The target is the disintegrin domain of human disintegrin and metalloproteinase domain-containing protein 2.

Target sequence: QAVCGNAKLEAGEECDCGTEQDCALIGETCCDIATCRFKAGSNCAEGPCCENCLFMSKERMCRPSFEECDLPEYCNGSSASCPENHYVQT

Starting antibody Fv, with residues marked HC (heavy chain) or LC (light chain) and numbered sequentially along each: VH: EVQLVQSGAEVKKPGASVKVSCKASGYTFSRLSIHWVRQAPGQGLEWIGYIYPGEDFTTYRRKFQGRVTMTADTSTSTVYMELSSLRSEDTAVYYCARKKQNRAAFDYWGQGTLVTVSS VL: DVQVTQSPSSLSASVGDRVTITCRSSQSLLASNGKNLLSWYLHKPGKAPQLLIYEASNRASGVPDRFSGSGSGTDFTLTISSLQPEDFATYYCQQTYPFPYTFGQGTKVEIK

Backbone model:
Amino acid sequence: QAVCGNAKLEAGEECDCGTEQDCALIGETCCDIATCRFKAGSNCAEGPCCENCLFMSKERMCRPSFEECDLPEYCNGSSASCPENHYVQT
Amino acid sequence: EVQLVQSGAEVKKPGASVKVSCKASGYTFSRLSIHWVRQAPGQGLEWIGYIYPGEDFTTYRRKFQGRVTMTADTSTSTVYMELSSLRSEDTAVYYCARKKQNRAAFDYWGQGTLVTVSS
Amino acid sequence: DVQVTQSPSSLSASVGDRVTITCRSSQSLLASNGKNLLSWYLHKPGKAPQLLIYEASNRASGVPDRFSGSGSGTDFTLTISSLQPEDFATYYCQQTYPFPYTFGQGTKVEIK
Repeated sequence: QAVCGNAKLEAGEECDCGTEQDCALIGETCCDIATCRFKAGSNCAEGPCCENCLFMSKERMCRPSFEECDLPEYCNGSSASCPENHYVQT
Repeated sequence: EVQLVQSGAEVKKPGASVKVSCKASGYTFSRLSIHWVRQAPGQGLEWIGYIYPGEDFTTYRRKFQGRVTMTADTSTSTVYMELSSLRSEDTAVYYCARKKQNRAAFDYWGQGTLVTVSS
Repeated sequence: DVQVTQSPSSLSASVGDRVTITCRSSQSLLASNGKNLLSWYLHKPGKAPQLLIYEASNRASGVPDRFSGSGSGTDFTLTISSLQPEDFATYYCQQTYPFPYTFGQGTKVEIK
């Protein structure tokens, strides 16, 4: 069963930073601690593409190019996670 | 209280590897990324990369790719940075730093680990 | 890579002086969420860097009111309204918009 406030992201929760003290220690400002839903105007709380409670878009490179055939990855404005790696064939 | 505690100073020869640890306490370890920054003698600060322990996700600055590996042990709340093929120019104080939740800033830093690379 | 360049590289000042340090970015740091992703740090020898200002103008917790940040886009300023003895240090700006994150070269504030 989902338990809001146990610091585990469970079904029916959008976010869960733990107890009030836990949330304060990480500076959580995106999650409503009482409901485990994002606060109004927020669509994420954590992730490499989450900043100021909002998804980052193409201006944020979340993974730079590693090798010659490897393309950099950019945030896409709809997910807190970095997109999967892409390669260029030449 | 939030704390990042790093392992002690290391002296290495060129071509060797070094592994620096950074133990985090006082917050939920998996929630925030840990970044590594170094400062060579007489130089400014240089970002190396980061690890996001909650998603086993890493990103490294291009000049370090192929030589740096960052890992996390969630059972001990510890991040490790390993730098291989050491050169004299890798002599520096290495810092781990916690990125502030949803902010573009490092709010807590480790005390620093001096790594000296000399023949 | 985005370069951030500080001016001046060093300065001498007396306690009580107003000090201004500038940081110029090679591209805009204004993100789509309306925030300028630039931070300022204080660094003393033998100690870890200390966050002063984040998002261009927000003081970090515990940072005295004499520190203020301003600017937008590519031009940013750190101001110390009345320099105190503990403020003699090296100051760094940092952009955290695109990777790799980059720091300015530093501004050393020395006692006159």

Every structure and binding outcome here is computed, not measured.

The first mutant changes HC glycine 54 to arginine, HC glutamine 101 to arginine and LC proline 98 to asparagine. The starting design docks too uncertainly to assign contacts. Predicted affinity rises, and this becomes the best design so far. Both arginines form salt bridges with target Glu46, while HC Arg101 also pairs with target Glu28 and lies against Ile26. LC Asn98 hydrogen-bonds to the target's Met61 backbone. Either charge matching or the new hydrogen bond could explain the gain.

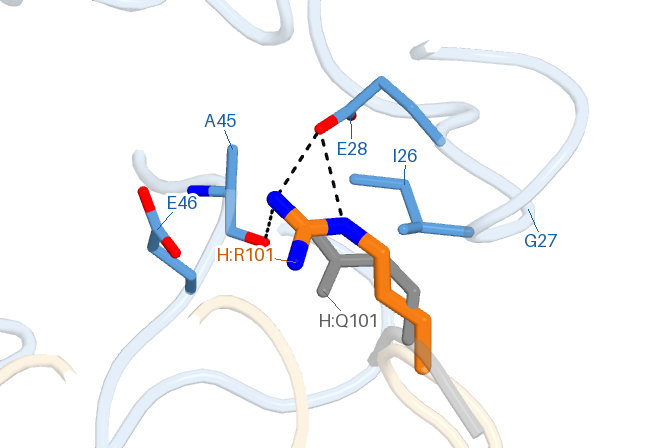
HC glutamine 101 to arginine near target Ile26, Glu28 and Glu46, with the old side chain gray, the new orange and the target blue. The close-ups each come from a single predicted structure, whose polar contacts are dashed; the discussion ignores those that don't recur across predictions.

Next comes HC glutamate 55 to threonine, at a residue that only grazes target Pro48. Predicted affinity holds level, and the replacement is not kept. The threonine makes no lasting contact, suggesting that this side chain contributes little.

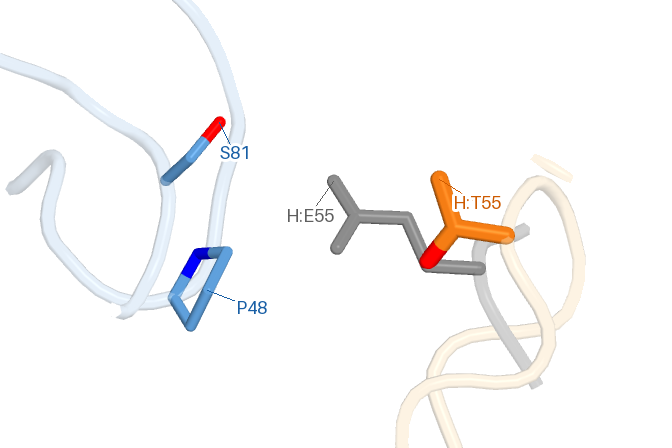
HC glutamate 55 to threonine, with target Pro48 and Ser81.

HC arginine 54 to glycine and HC arginine 101 to glutamine revert the residues that pair with target Glu46 and Glu28. The modelled interaction is about as strong, and the arginines stay. HC Gly54 loses contact, but HC Gln101 still meets target Ile26 and hydrogen-bonds to Glu28 and the Ala45 backbone. This mutant differs from the start only by LC Asn98, which points to that residue as the main source of the first gain.

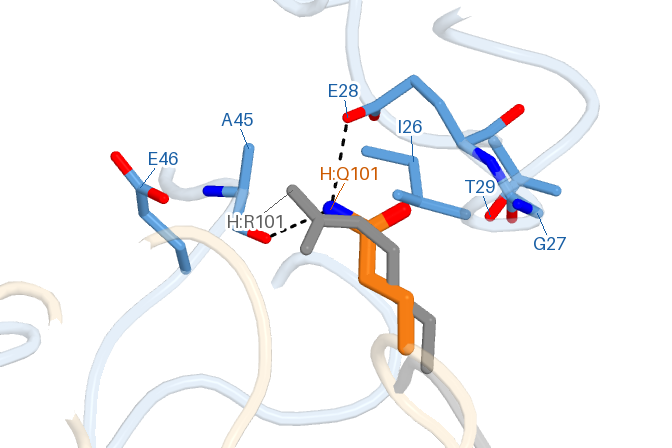
HC arginine 101 to glutamine, with target Ile26, Glu28 and Ala45.

The following mutant combines HC threonine 28 to leucine, HC leucine 32 to alanine and HC arginine 101 to glutamine. All three old residues touch target Ile26, the threonine only faintly. Predicted affinity probably falls, and the mutant is dropped. HC Leu28 meets target Ala7, HC Ala32 has no stable partner, and HC Gln101 lies against target Glu46. Losing the nonpolar cover over Ile26 is a plausible cost.

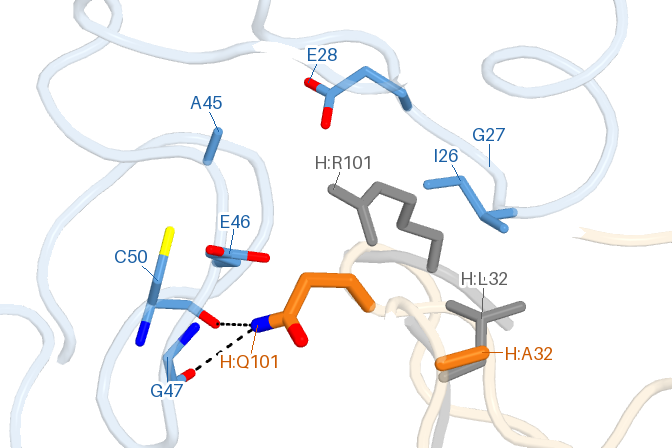
HC arginine 101 to glutamine and leucine 32 to alanine, with target Ile26 and Glu46.

HC leucine 32 to phenylalanine joins HC arginine 101 to glutamine and LC asparagine 98 to leucine. The old HC residues rest on target Ile26, and the asparagine bonds to the target's Met61 backbone. The set is predicted to destabilize the complex greatly and is discarded. No reliable binding mode remains to inspect. Leucine cannot supply the asparagine's side-chain hydrogen bond, though phenylalanine's bulk may also matter.

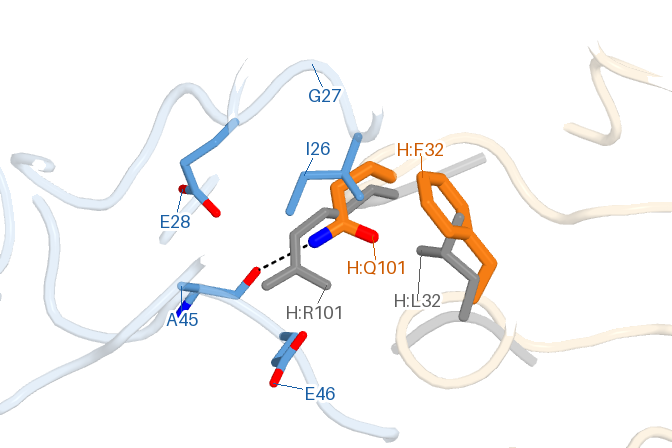
HC arginine 101 to glutamine and leucine 32 to phenylalanine, with target Ile26 and Glu28.

Another mutant carries HC arginine 54 to histidine, HC phenylalanine 57 to tyrosine and LC phenylalanine 99 to tyrosine. The old residues contact target Glu46, Pro48 with Cys82, and Cys62, respectively. Predicted affinity hardly moves, so none is kept. HC His54 disengages, HC Tyr57 shifts to target His86, and LC Tyr99 adds target Pro64. The new contacts may offset those lost.

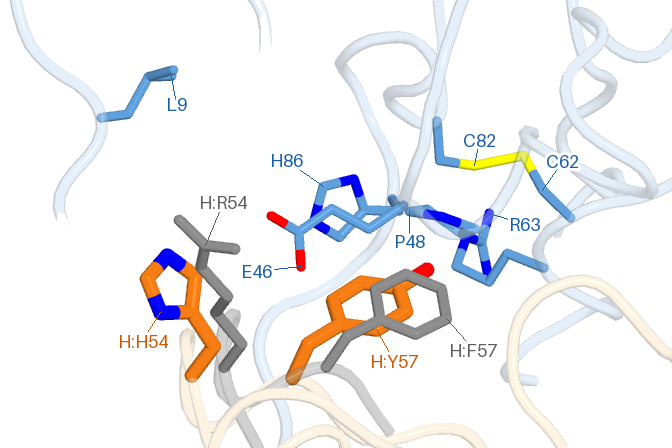
HC phenylalanine 57 to tyrosine and arginine 54 to histidine, with target Glu46, Pro48 and His86.

HC tyrosine 50 to leucine, HC arginine 54 to tyrosine and HC asparagine 102 to phenylalanine come together. On the target, the old tyrosine brushes Pro48, the arginine pairs with Glu46, and the asparagine bonds to the backbone at Ala45, Asn52 and Cys53. The modelled interaction gets weaker, and the mutant is set aside. Its placement is too uncertain to read contacts, but a ring may fit poorly in the asparagine's polar site.

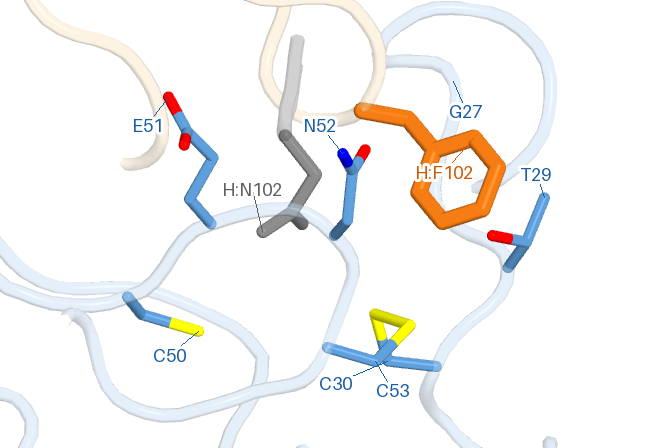
HC asparagine 102 to phenylalanine, with target Thr29, Asn52 and Cys53.

HC arginine 54 to tyrosine now accompanies HC arginine 101 to glutamine, again replacing partners of target Glu46. Predicted affinity is essentially unchanged, and the best design so far stands. HC Tyr54 skims target Leu9, while HC Gln101 hydrogen-bonds to target Glu28, perhaps standing in for the salt bridge. Since HC Tyr54 is tolerated here, the previous loss more likely arises at HC 50 or 102.

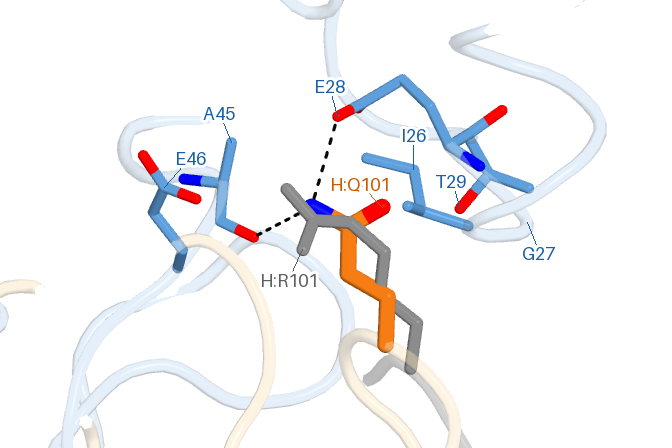
HC arginine 101 to glutamine, with target Glu28, Ala45 and Glu46.

The next pair is HC leucine 32 to isoleucine and HC asparagine 102 to isoleucine. The leucine covers target Ile26, and the asparagine bonds to the target backbone. The modelled interaction probably gets weaker, and neither is retained. HC Ile32 still meets Ile26, whereas HC Ile102 lies against target Gly27 and Asn52 without the hydrogen bonds. This again suggests a preference for polarity at HC 102.

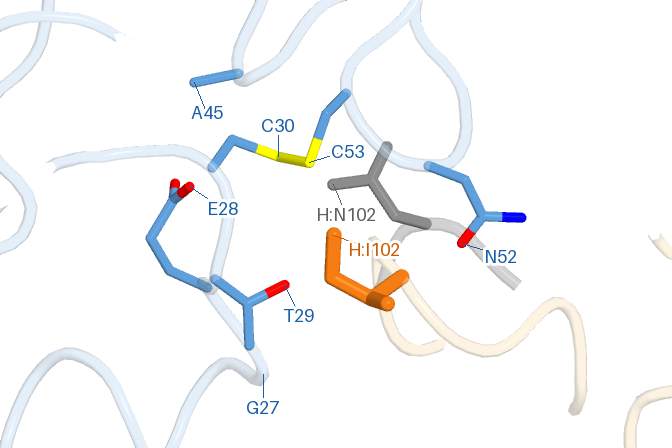
HC asparagine 102 to isoleucine, with target Gly27, Ala45 and Asn52.

HC arginine 54 to lysine alone alters a residue that forms a salt bridge with target Glu46. The replacement is predicted to stabilize the complex and is carried forward. Lysine keeps the bridge, and the backbones of HC Arg103 and HC Ala104 gain hydrogen bonds to target Glu51. As the charge is unchanged, the smaller end group may let the neighboring loop settle better.

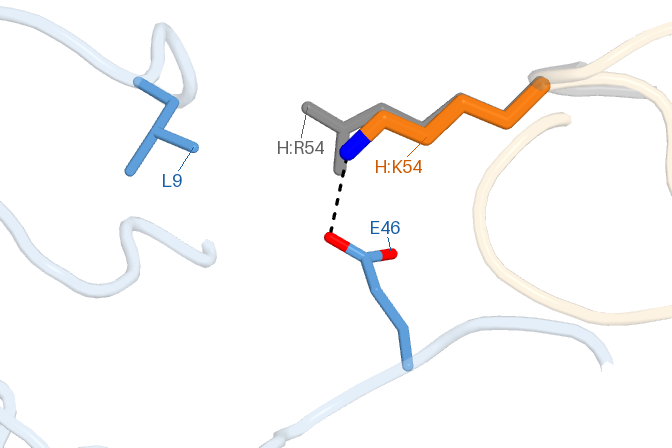
HC arginine 54 to lysine, with target Leu9 and Glu46.

On this background come HC tyrosine 52 to leucine, HC threonine 58 to tyrosine and HC threonine 59 to methionine. HC Tyr52 hydrogen-bonds to target Glu46, HC Thr58 grazes target Arg63, and HC Thr59 bonds to the target's Cys62 backbone. Predicted affinity falls slightly, and the set is left behind. The leucine touches target Pro48, the tyrosine Phe66, and the methionine Met61 and Cys62. Added packing seems not quite to repay the lost hydrogen bonds.

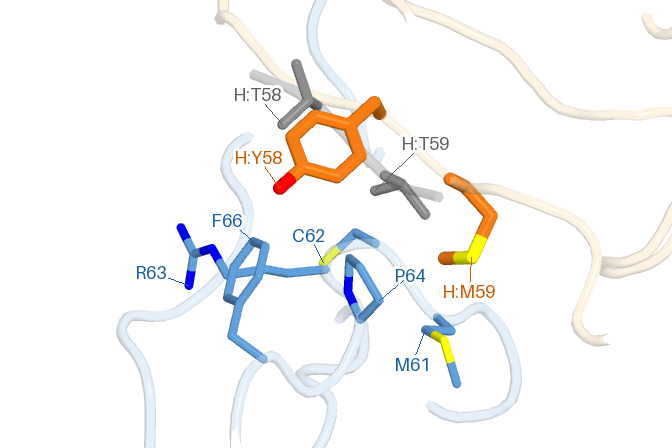
HC threonine 59 to methionine and threonine 58 to tyrosine, with target Met61, Cys62 and Phe66.

HC phenylalanine 57 to valine is tested with HC lysine 99 to arginine and LC alanine 31 to tryptophan. The phenylalanine sits against target Pro48, Arg63 and Cys82, the lysine pairs with Glu51, and the alanine has no regular partner. The modelled interaction weakens, so nothing changes. HC Arg99 keeps the salt bridge and LC Trp31 reaches target Met56 and Ser57, but HC Val57 loses contact. Valine is probably too short to replace the ring.

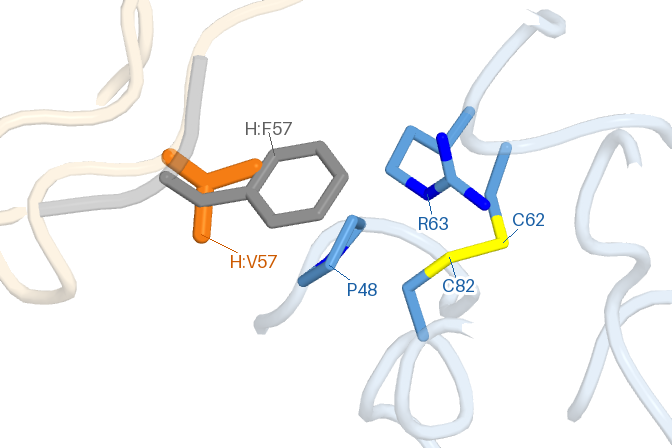
HC phenylalanine 57 to valine, with target Pro48, Arg63 and Cys82.

This mutant takes HC arginine 101 to glutamine, HC arginine 103 to tyrosine and LC asparagine 98 to leucine. On the target, the first engages Glu28 and Glu46, the second Glu51 and Asn52, and the third the Glu59 and Met61 backbone. Predicted affinity falls sharply, and the mutant is rejected. The antibody shifts, HC Tyr27 leaves target Leu25 and Ile26, and HC Tyr103 makes only glancing contact. LC Leu98 touches target Glu59 without hydrogen bonding, a likely contributor because both large losses so far include it.

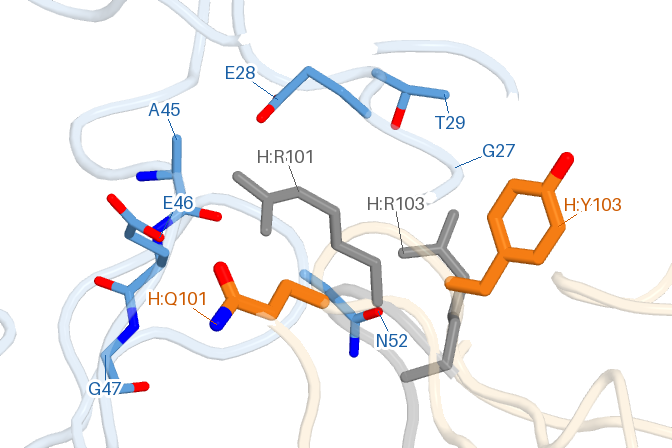
HC arginine 101 to glutamine and arginine 103 to tyrosine, with target Glu28, Glu46 and Asn52.

LC phenylalanine 99 to tyrosine, on its own, modifies a ring resting on target Cys62. Predicted stability stays about the same, and phenylalanine remains. The tyrosine leans on target Arg60 instead, while contacts elsewhere come and go. The hydroxyl appears to bring no net benefit.

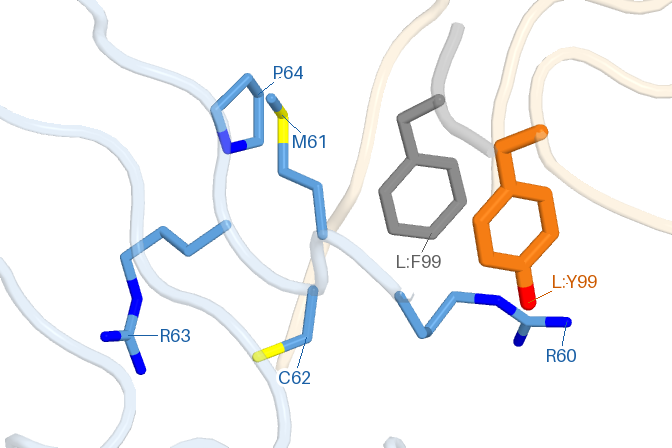
LC phenylalanine 99 to tyrosine, with target Arg60 and Cys62.

In the same loop, LC tyrosine 97 to tryptophan is paired with LC phenylalanine 99 to methionine. The tyrosine lightly touches target Glu59 and Arg60, and the phenylalanine meets Cys62. The pair is predicted to destabilize the complex and is dropped. LC Trp97 engages target Glu59 and Arg60, and LC Met99 covers target Met61 and Cys62. These contacts do not explain the loss, although HC Thr59 does lose its hold on target Cys62 and Pro64.

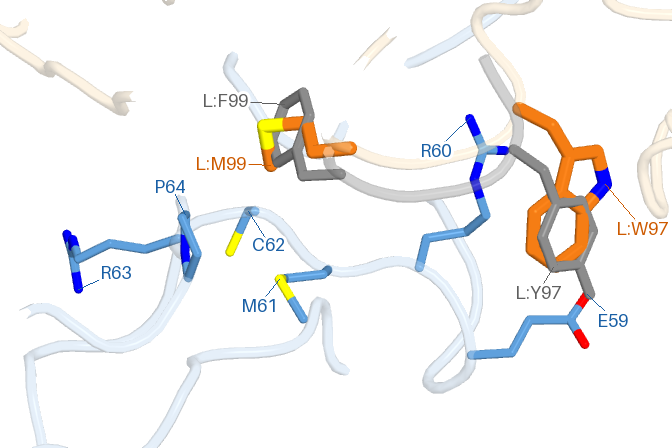
LC phenylalanine 99 to methionine and tyrosine 97 to tryptophan, with target Glu59, Arg60, Met61 and Cys62.

HC arginine 101 to glutamine and LC asparagine 98 to proline restore two starting residues. The arginine bridges target Glu28 and Glu46, and the asparagine bonds to the target backbone at Glu59 and Met61. Predicted affinity falls, and neither is adopted. HC Gln101 still hydrogen-bonds to Glu28, but LC Pro98 makes no lasting contact. With glutamine tolerated earlier, proline, which cannot donate a hydrogen bond, is the likelier cause.

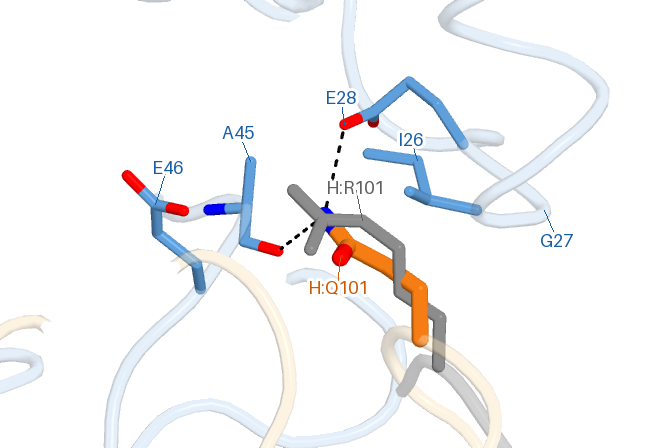
HC arginine 101 to glutamine, with target Ile26, Glu28 and Glu46.

HC threonine 28 to leucine is combined with HC arginine 103 to glycine. The threonine grazes target Asp22 and Ile26, and the arginine hydrogen-bonds to target Glu51 and Asn52. The modelled interaction gets stronger, and both enter the best design so far. HC Leu28 rests on Asp22 in a target helix, HC Gly103 bonds to Asn52 through its backbone, and HC Asn102 gains a hydrogen bond to target Thr29. Better packing or a more flexible loop could be responsible, and the two are not separated.

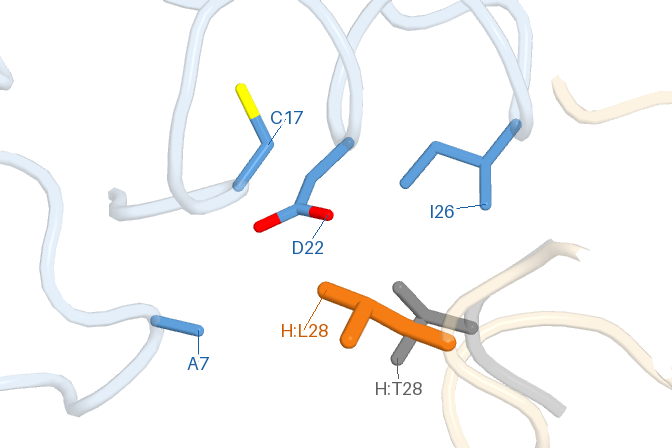
HC threonine 28 to leucine, with target Asp22 and Ile26.

HC arginine 101 to tyrosine replaces a side chain that lies along target Ile26 and Gly27 and pairs with Glu28 and Glu46. Predicted affinity falls, so arginine stays. The tyrosine packs from target Gly27 to Ala45's side of the site and hydrogen-bonds to Glu28, but forms no salt bridge. Neutral glutamine is tolerated in earlier backgrounds, so the rigid ring and lost Ile26 contact may matter as much as charge.

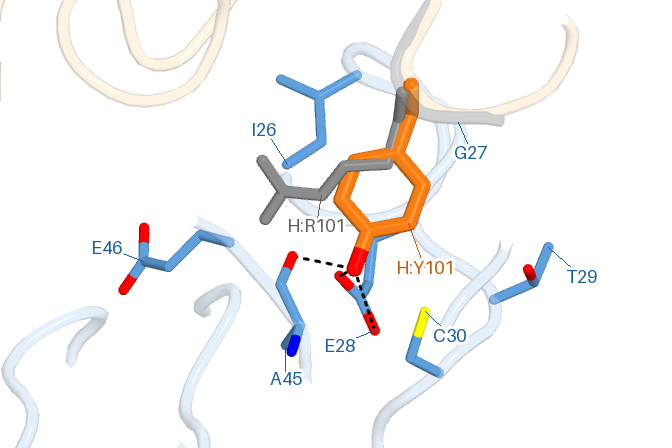
HC arginine 101 to tyrosine, with target Ile26, Glu28, Cys30 and Glu46.

The best design overall carries HC Leu28, HC Lys54, HC Arg101, HC Gly103 and LC Asn98. Its predicted affinity is far above that of the start, and its interface is modelled with moderate confidence.

Final sequence: VH: EVQLVQSGAEVKKPGASVKVSCKASGYLFSRLSIHWVRQAPGQGLEWIGYIYPKEDFTTYRRKFQGRVTMTADTSTSTVYMELSSLRSEDTAVYYCARKKRNGAAFDYWGQGTLVTVSS VL: DVQVTQSPSSLSASVGDRVTITCRSSQSLLASNGKNLLSWYLHKPGKAPQLLIYEASNRASGVPDRFSGSGSGTDFTLTISSLQPEDFATYYCQQTYNFPYTFGQGTKVEIK

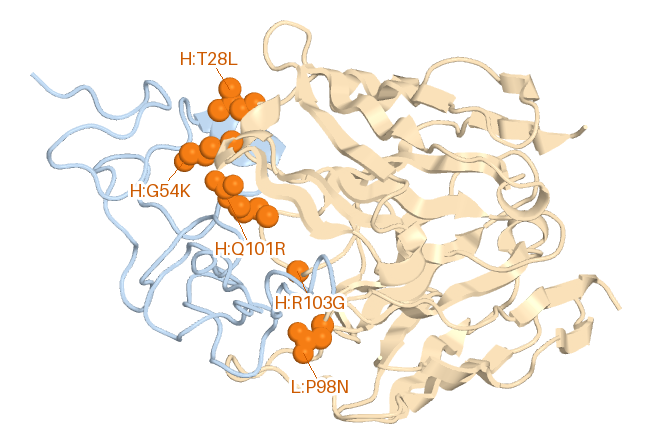
The final complex, with the target pale blue, the binder pale orange and side chains that differ from the start as orange spheres.

The predictions favor a binder that hydrogen-bonds to this target's exposed backbone through small polar side chains. The clearest case is LC Asn98 against target Glu59 and Met61, with less direct support for HC Asn102 near target Asn52 and HC Thr59 near target Cys62. At the target's acidic Glu28 and Glu46, they favor lysine at HC 54 and a long, flexible polar residue such as arginine at HC 101, although charge alone does not account for the gains. Nonpolar packing completes the interface, with HC Leu32 on target Ile26 and aromatic rings at HC 57 and LC 99, near target Pro48 and Cys62. HC Leu28 and HC Gly103 are favored as a pair.

The predictions disfavor tyrosine at HC 101. On the evidence of combined replacements, they also argue against proline or leucine at LC 98, hydrophobic residues at HC 102, and shortening the side chains at HC 32 or HC 57.